# Shaping a Minibinder's Interface with FliJ

The target is FliJ from Enterobacterales, a helical protein of the flagellar export apparatus.

Target sequence: MKVKNPMVMLREMAEEKLTETTRTLGTMQQTLQEAVTQHQQLQNYENEYQQSLRRGMTGNGMSVADLVNHQSFILSLNQVVKQHEGHVNTCEKAVDRAKAGWITDKQRLNAFETLIVRRETAQALVESRHEQKLMDEFAQRAGQKRERL

Starting minibinder, 93 residues: MSAEKIKRAIEEIQFVAGRIEINMIMIEVLENKLKKDPNDKEAQEMLAQTKQLLEMHKKDLKDLVKKYTEANTEGDKDLAQAIAEAKEVLAAA

Backbone model:
Amino acid sequence: MKVKNPMVMLREMAEEKLTETTRTLGTMQQTLQEAVTQHQQLQNYENEYQQSLRRGMTGNGMSVADLVNHQSFILSLNQVVKQHEGHVNTCEKAVDRAKAGWITDKQRLNAFETLIVRRETAQALVESRHEQKLMDEFAQRAGQKRERL
Amino acid sequence: MSAEKIKRAIEEIQFVAGRIEINMIMIEVLENKLKKDPNDKEAQEMLAQTKQLLEMHKKDLKDLVKKYTEANTEGDKDLAQAIAEAKEVLAAA
């Protein structure tokens, strides 16, 4: 069997690449969602901690040692939240890169599909014109036979 | 900005503003303790540290206000409100 149309081979390769980049995009989106959820849990924890601390400071009062301990903890928590915001940002950038790659691969596949359709249409037209020419020649010869009879 | 990014921005602003409010309460509590016992060295040191942290958090909130004012190109009303409230906290602190 002879080698197939190279455009069909290119379309198949582009389909495989698009499948790969679609999976990568899905993975990056899932990683981002997990990071966002973790970040929200950290912020909820900090919010609850701040509210509890406000109640303690305005209620029965706190020793200076208690205030020192709470301030140290708040500073540590702030560092963790800040670091995790950086992680979320990194995940967002990874999704952006995966989307750009996906768009590129989709456009390439669409281009090959368009070229295949155009070639098939052009060949069908050539074959149709050839068949019409043969039918015209056959009808002309049949008409010439009838005239002699 | 996406709706999820807007929600995170509002929460970020509110949490830093909350830290400022905590420091302001701590300062008030420590100043009252020092009125009753002016020679409490631990309270003196904590007050000085808390005032430094208050200034650090005020700077952080100012930076967030600038960042999200510039990022709010579509004029999201919830984000604009959070920014306005943050400015009021800064003025009070």

The site spans two helical stretches of FliJ and the loop between them. Near the loop lie the target's hydrophobic Leu53, Met57, Val64, Leu67 and Val68, with Gln71 alongside. Charged and polar residues, including Glu46, Arg54, Asn78 and Glu92, make up much of the rest. The binder meets this surface with its helices 1 and 2.

All structures and binding changes described here are computed predictions, not laboratory observations. Each trial makes one swap in the parent sequence, the best design up to that point, and is judged against it.

## Helix 1 near the target's loop

Problem: The binder's Ile25 sits in helix 1. What follows from swapping Ile25 to Thr?

Solution: Predicted binding is about the same, and the parent sequence stays. Threonine rests against the target's Met57 as isoleucine does, although a hydrogen bond from the binder's Gly18 backbone to the target's Arg54 disappears. A smaller branched side chain seems sufficient here.

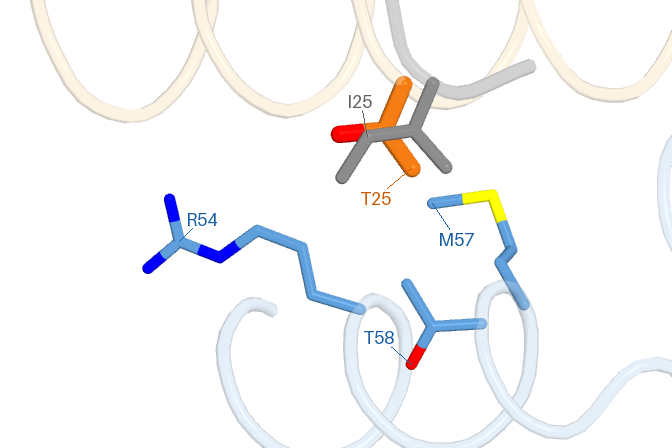
Ile25 to Thr, with the old side chain gray, the new one orange, and the target's Arg54, Met57 and Thr58 blue. These views use one predicted model apiece and draw its polar contacts as dashes; the text goes by what most predictions agree on, which may be fewer bonds.

Problem: Farther along the same helix, how does Leu30 to Trp fare?

Solution: This variant is expected to be a weaker binder, so leucine remains. Leu30 lies against the target's Leu67. Tryptophan cannot be placed reliably, which leaves crowding by its large ring as only a plausible explanation.

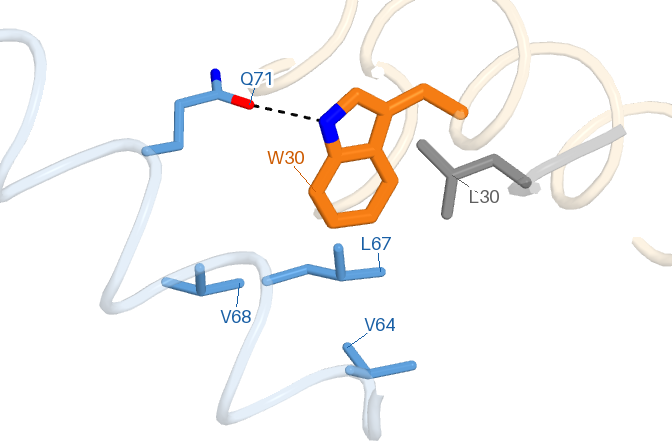
Leu30 to Trp, with the target's Val64, Leu67, Val68 and Gln71.

Problem: What does an aromatic ring do at binder position 25, with Ile25 to Phe?

Solution: The swap is predicted to diminish binding greatly and is set aside. Isoleucine touches the target's Met57, but there is no trustworthy structure with phenylalanine. Since threonine is tolerated, the difficulty probably lies in size or shape.

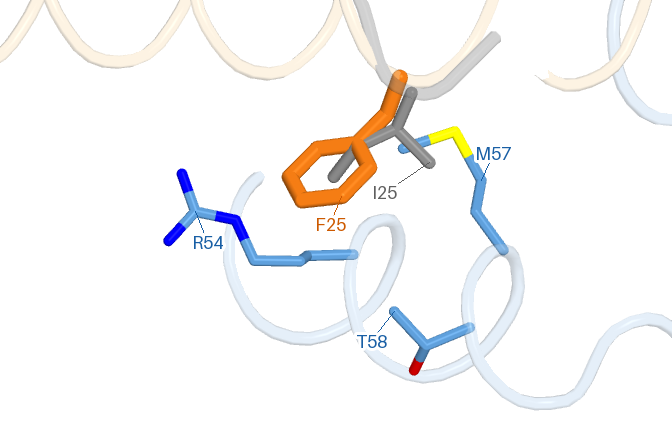
Ile25 to Phe, beside the target's Arg54, Met57 and Thr58.

## The face of helix 2

Problem: On the binder's helix 2, what is the effect of Met46 to Asp?

Solution: A much weaker binder is expected, and the parent sequence is unchanged. Methionine nestles against the target's Leu67, Val68 and Gln71. Where aspartate would sit is uncertain, but burying a short, charged side chain on a largely hydrophobic patch is likely to be costly.

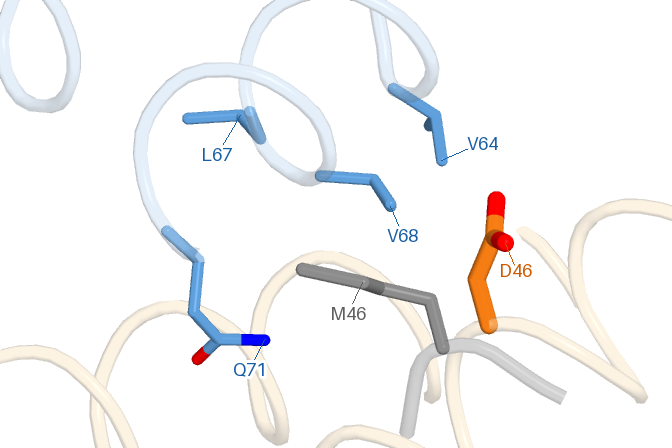
Met46 to Asp, with the target's Val64, Leu67, Val68 and Gln71.

Problem: At the same position, what about Met46 to Leu?

Solution: Leucine is predicted to boost binding greatly, and it enters the parent sequence. It keeps methionine's contacts with the target's Leu67, Val68 and Gln71. Elsewhere, the binder's Phe15 gains contact with the target's Glu46 and Val81, while its Ile22 leaves the target's Leu53 and its Gly18 loses the backbone bond to Arg54. These shifts do not clearly explain so large a gain. Perhaps leucine, being less flexible, gives up less freedom when it settles into the patch.

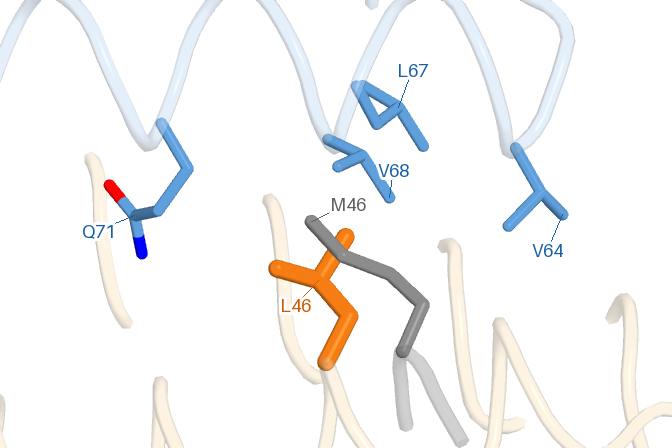
Met46 to Leu, with the target's Val64, Leu67, Val68 and Gln71.

Problem: One helical turn earlier, what happens with Glu42 to Ala?

Solution: Binding is predicted to hold steady, and the swap is not kept. Glutamate leans on the target's Val64 and Val68, whereas alanine only grazes Val64. That packing apparently contributes little on balance.

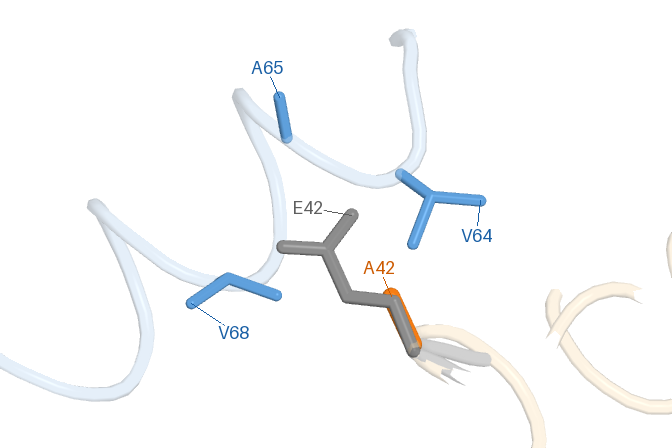
Glu42 to Ala, near the target's Val64, Ala65 and Val68.

Problem: The binder has its own Leu53, in helix 2. How does Leu53 to Glu turn out?

Solution: It is predicted to diminish binding, so leucine stays. Leucine touches the target's Gln71 and Leu75. Glutamate still meets Leu75 and forms a hydrogen bond with Gln71, but the binder's Thr50 loses its bond to that glutamine. A salt bridge also appears between the binder's Asp60 and the target's Lys82. The new polar contacts may not repay the cost of stripping water from a charge beside Leu75.

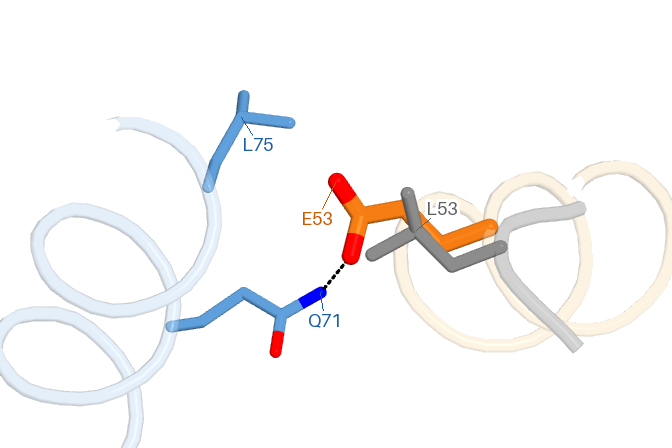
The binder's Leu53 to Glu, with the target's Gln71 and Leu75.

Problem: Back at binder position 46, what comes of Leu46 to Tyr?

Solution: The result is expected to be a far weaker binder, and Leu46 is retained. Tyrosine meets the target's Val64 and Val68, giving up leucine's contacts with Leu67 and Gln71. In helix 1, the binder's Arg8, Phe15 and Ile22 lose packing against the target's Val36, Val81 and Arg54, respectively, while its Arg19 and Met26 reach the target's Ile74 and Leu67. The ring seems too bulky for leucine's place and may shift the whole binder.

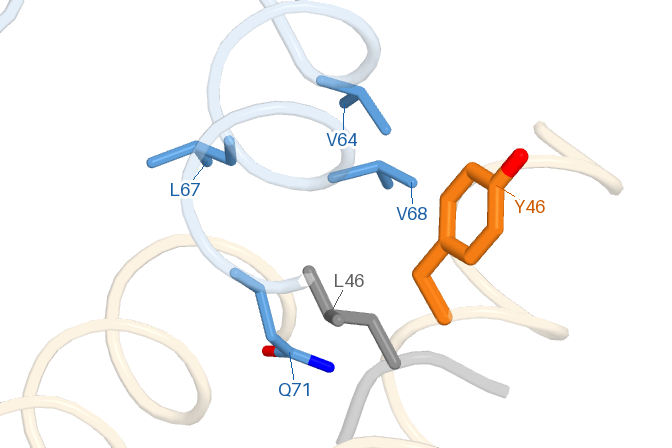
Leu46 to Tyr, with the target's Val64, Leu67, Val68 and Gln71.

## The middle of helix 1

Problem: How does the binder respond to Met26 to Thr?

Solution: Threonine is predicted to diminish binding and is not adopted. Methionine presses against the target's Met57, while threonine scarcely reaches Met57 or Gln71. A new hydrogen bond from the binder's Gln49 to the target's Gln71 apparently cannot make up for the lost hydrophobic contact.

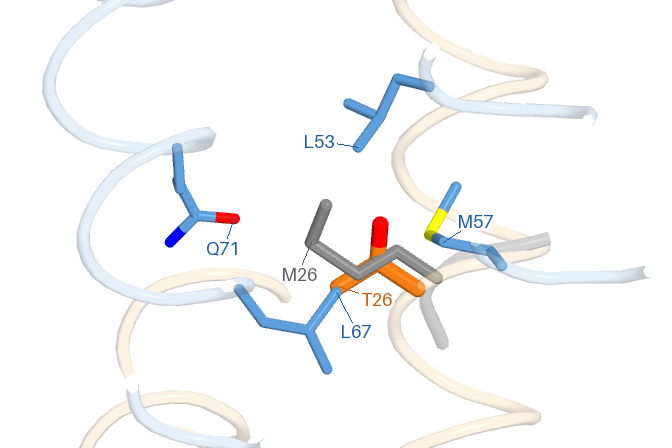
Met26 to Thr, with the target's Leu53, Met57, Leu67 and Gln71.

Problem: And if the swap is Met26 to Leu?

Solution: The variant is expected to be neither a stronger nor a weaker binder, so Met26 stays. Leucine preserves the contact with the target's Met57 and adds one with Leu67. Together with the threonine trial, this suggests that the position needs a nonpolar side chain long enough to reach Met57.

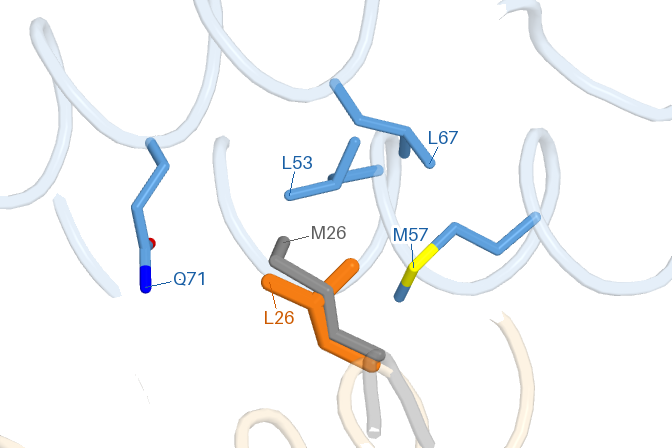
Met26 to Leu, with the target's Leu53, Met57, Leu67 and Gln71.

Problem: The binder's Gly18 has no side chain. What does Gly18 to Leu do?

Solution: Little changes in predicted binding, and glycine remains. Glycine only brushes the target's Gln50, whereas leucine lies against Asn47. A nonpolar contact with this polar residue may be worth little.

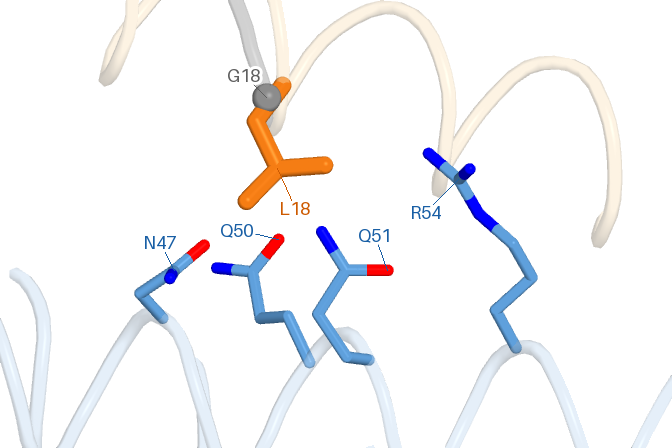
Gly18 to Leu, near the target's Asn47, Gln50, Gln51 and Arg54.

Problem: One turn earlier in the helix, what results from Phe15 to Leu?

Solution: This design is expected to be a stronger binder and becomes the parent sequence. Like phenylalanine, leucine contacts the target's Gln43, Glu46 and Asn47. It lets go of Val81 and gains a backbone hydrogen bond to Gln50. The binder's Ile22 also regains the target's Leu53, and its Asn23 forms a hydrogen bond with the target's Gln71. The smaller side chain may let helix 1 sit more snugly.

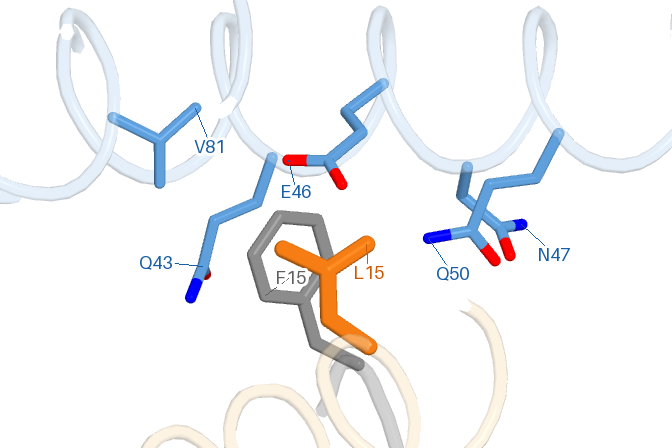
Phe15 to Leu, with the target's Gln43, Glu46, Asn47, Gln50 and Val81.

Problem: What happens when Ile22 to Thr puts a hydroxyl on this face of the binder?

Solution: Predicted binding is roughly level, and isoleucine is kept. Ile22 fits against the target's Gln50, Leu53, Arg54 and Met57. Threonine packs only against Arg54 but forms hydrogen bonds with it and Gln50. The binder's Gly18 recovers its backbone bond to Arg54, while its Leu15 loses the bond to Gln50 and its Glu21 loses a salt bridge with Arg54. The gains and losses appear to cancel.

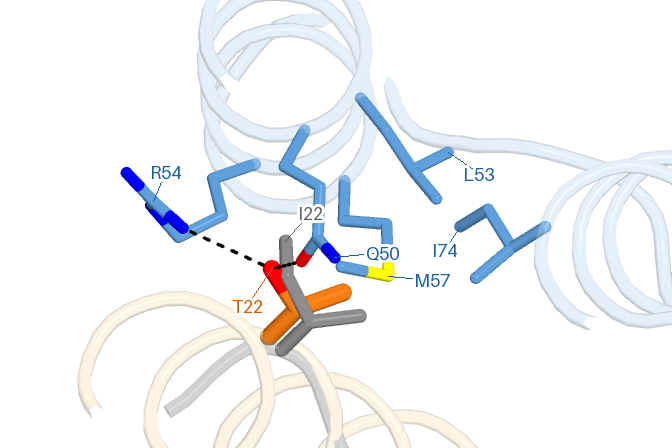
Ile22 to Thr, with the target's Gln50, Leu53, Arg54, Met57 and Ile74.

## The rim of the interface

Problem: Early in the binder's helix 1, what is the effect of reversing a charge with Glu12 to Lys?

Solution: No real change in binding is predicted, so the parent sequence stands. Glutamate sits near the like charge of the target's Glu85, while lysine packs against it and forms a salt bridge. The contacts alone would suggest a gain, but water may screen the charges here.

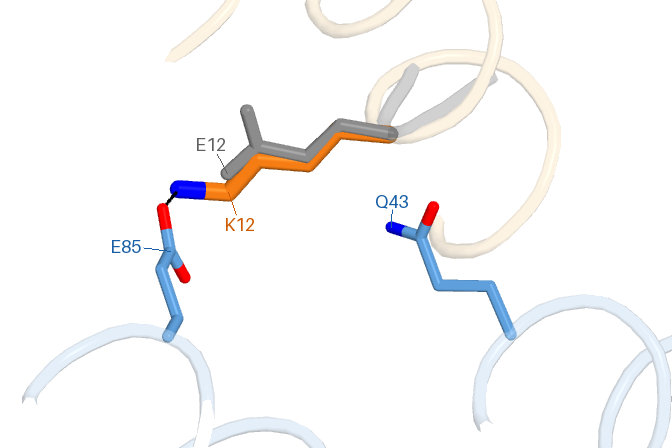
Glu12 to Lys, with the target's Gln43 and Glu85.

Problem: Next door, how does Glu11 to Ala fare?

Solution: The variant is expected to bind about as well, and it is not carried forward. Glutamate makes only glancing contact with the target's Gln40 and Gln43, and alanine just skims Gln43. There seems to be little to lose.

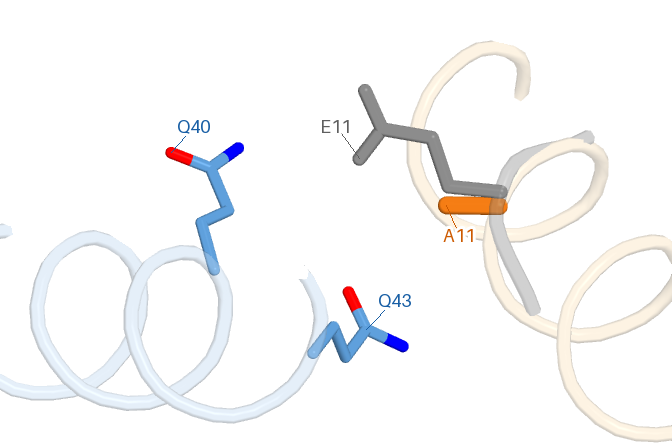
Glu11 to Ala, near the target's Gln40 and Gln43.

Problem: At the other end of the interface, on the binder's helix 2, what does Glu42 to Thr bring?

Solution: It is predicted neither to boost nor to diminish binding appreciably, and Glu42 stays. Threonine keeps glutamate's contact with the target's Val64 but not with Val68. As with alanine, the position appears tolerant.

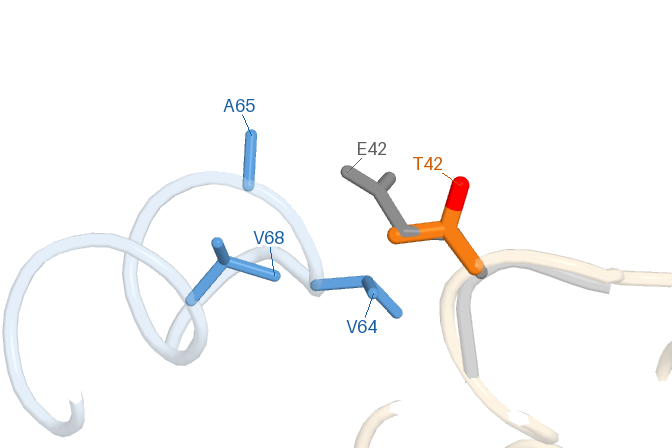
Glu42 to Thr, near the target's Val64, Ala65 and Val68.

## The interface as a whole

The best design carries Met46 to Leu and Phe15 to Leu, and is expected to be a much stronger binder than the starting design.

Final sequence: MSAEKIKRAIEEIQLVAGRIEINMIMIEVLENKLKKDPNDKEAQELLAQTKQLLEMHKKDLKDLVKKYTEANTEGDKDLAQAIAEAKEVLAAA

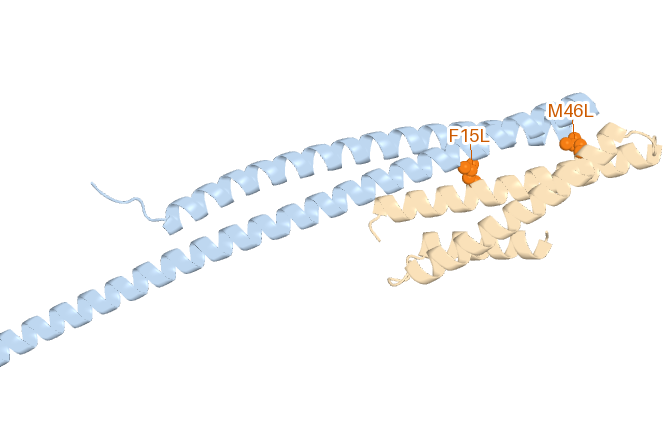
The final complex, with the target pale blue, the binder pale orange, and the changed side chains, Leu15 and Leu46, as orange spheres.

The predictions favor medium-sized hydrophobic side chains at the heart of this interface. On the binder's helix 2, Leu46 suits the target's Leu67, Val68 and Gln71, and Leu53 suits its Gln71 and Leu75. On helix 1, leucine is preferred at positions 15 and 30, a compact residue at 25, and methionine or leucine at 26 to reach the target's Met57.

Polar contacts surround this core in the confidently modelled complex. The binder's Arg8, Arg19 and Glu21 form salt bridges with the target's Glu92, Glu46 and Arg54, respectively. Its Asn23 and Thr50 hydrogen bond to the target's Gln71, and its Lys33 to the backbone of the target's Met62. No trial swaps these residues, so their individual worth is unknown.

Binder positions 11, 12, 18, 22 and 42 accept the swaps tried without predicted benefit. The predictions argue against aromatic rings at 15, 25, 30 and 46, acidic side chains at 46 and 53, and a short polar one at 26. Overall, they seem to reward a close hydrophobic fit more than an added salt bridge or extra bulk.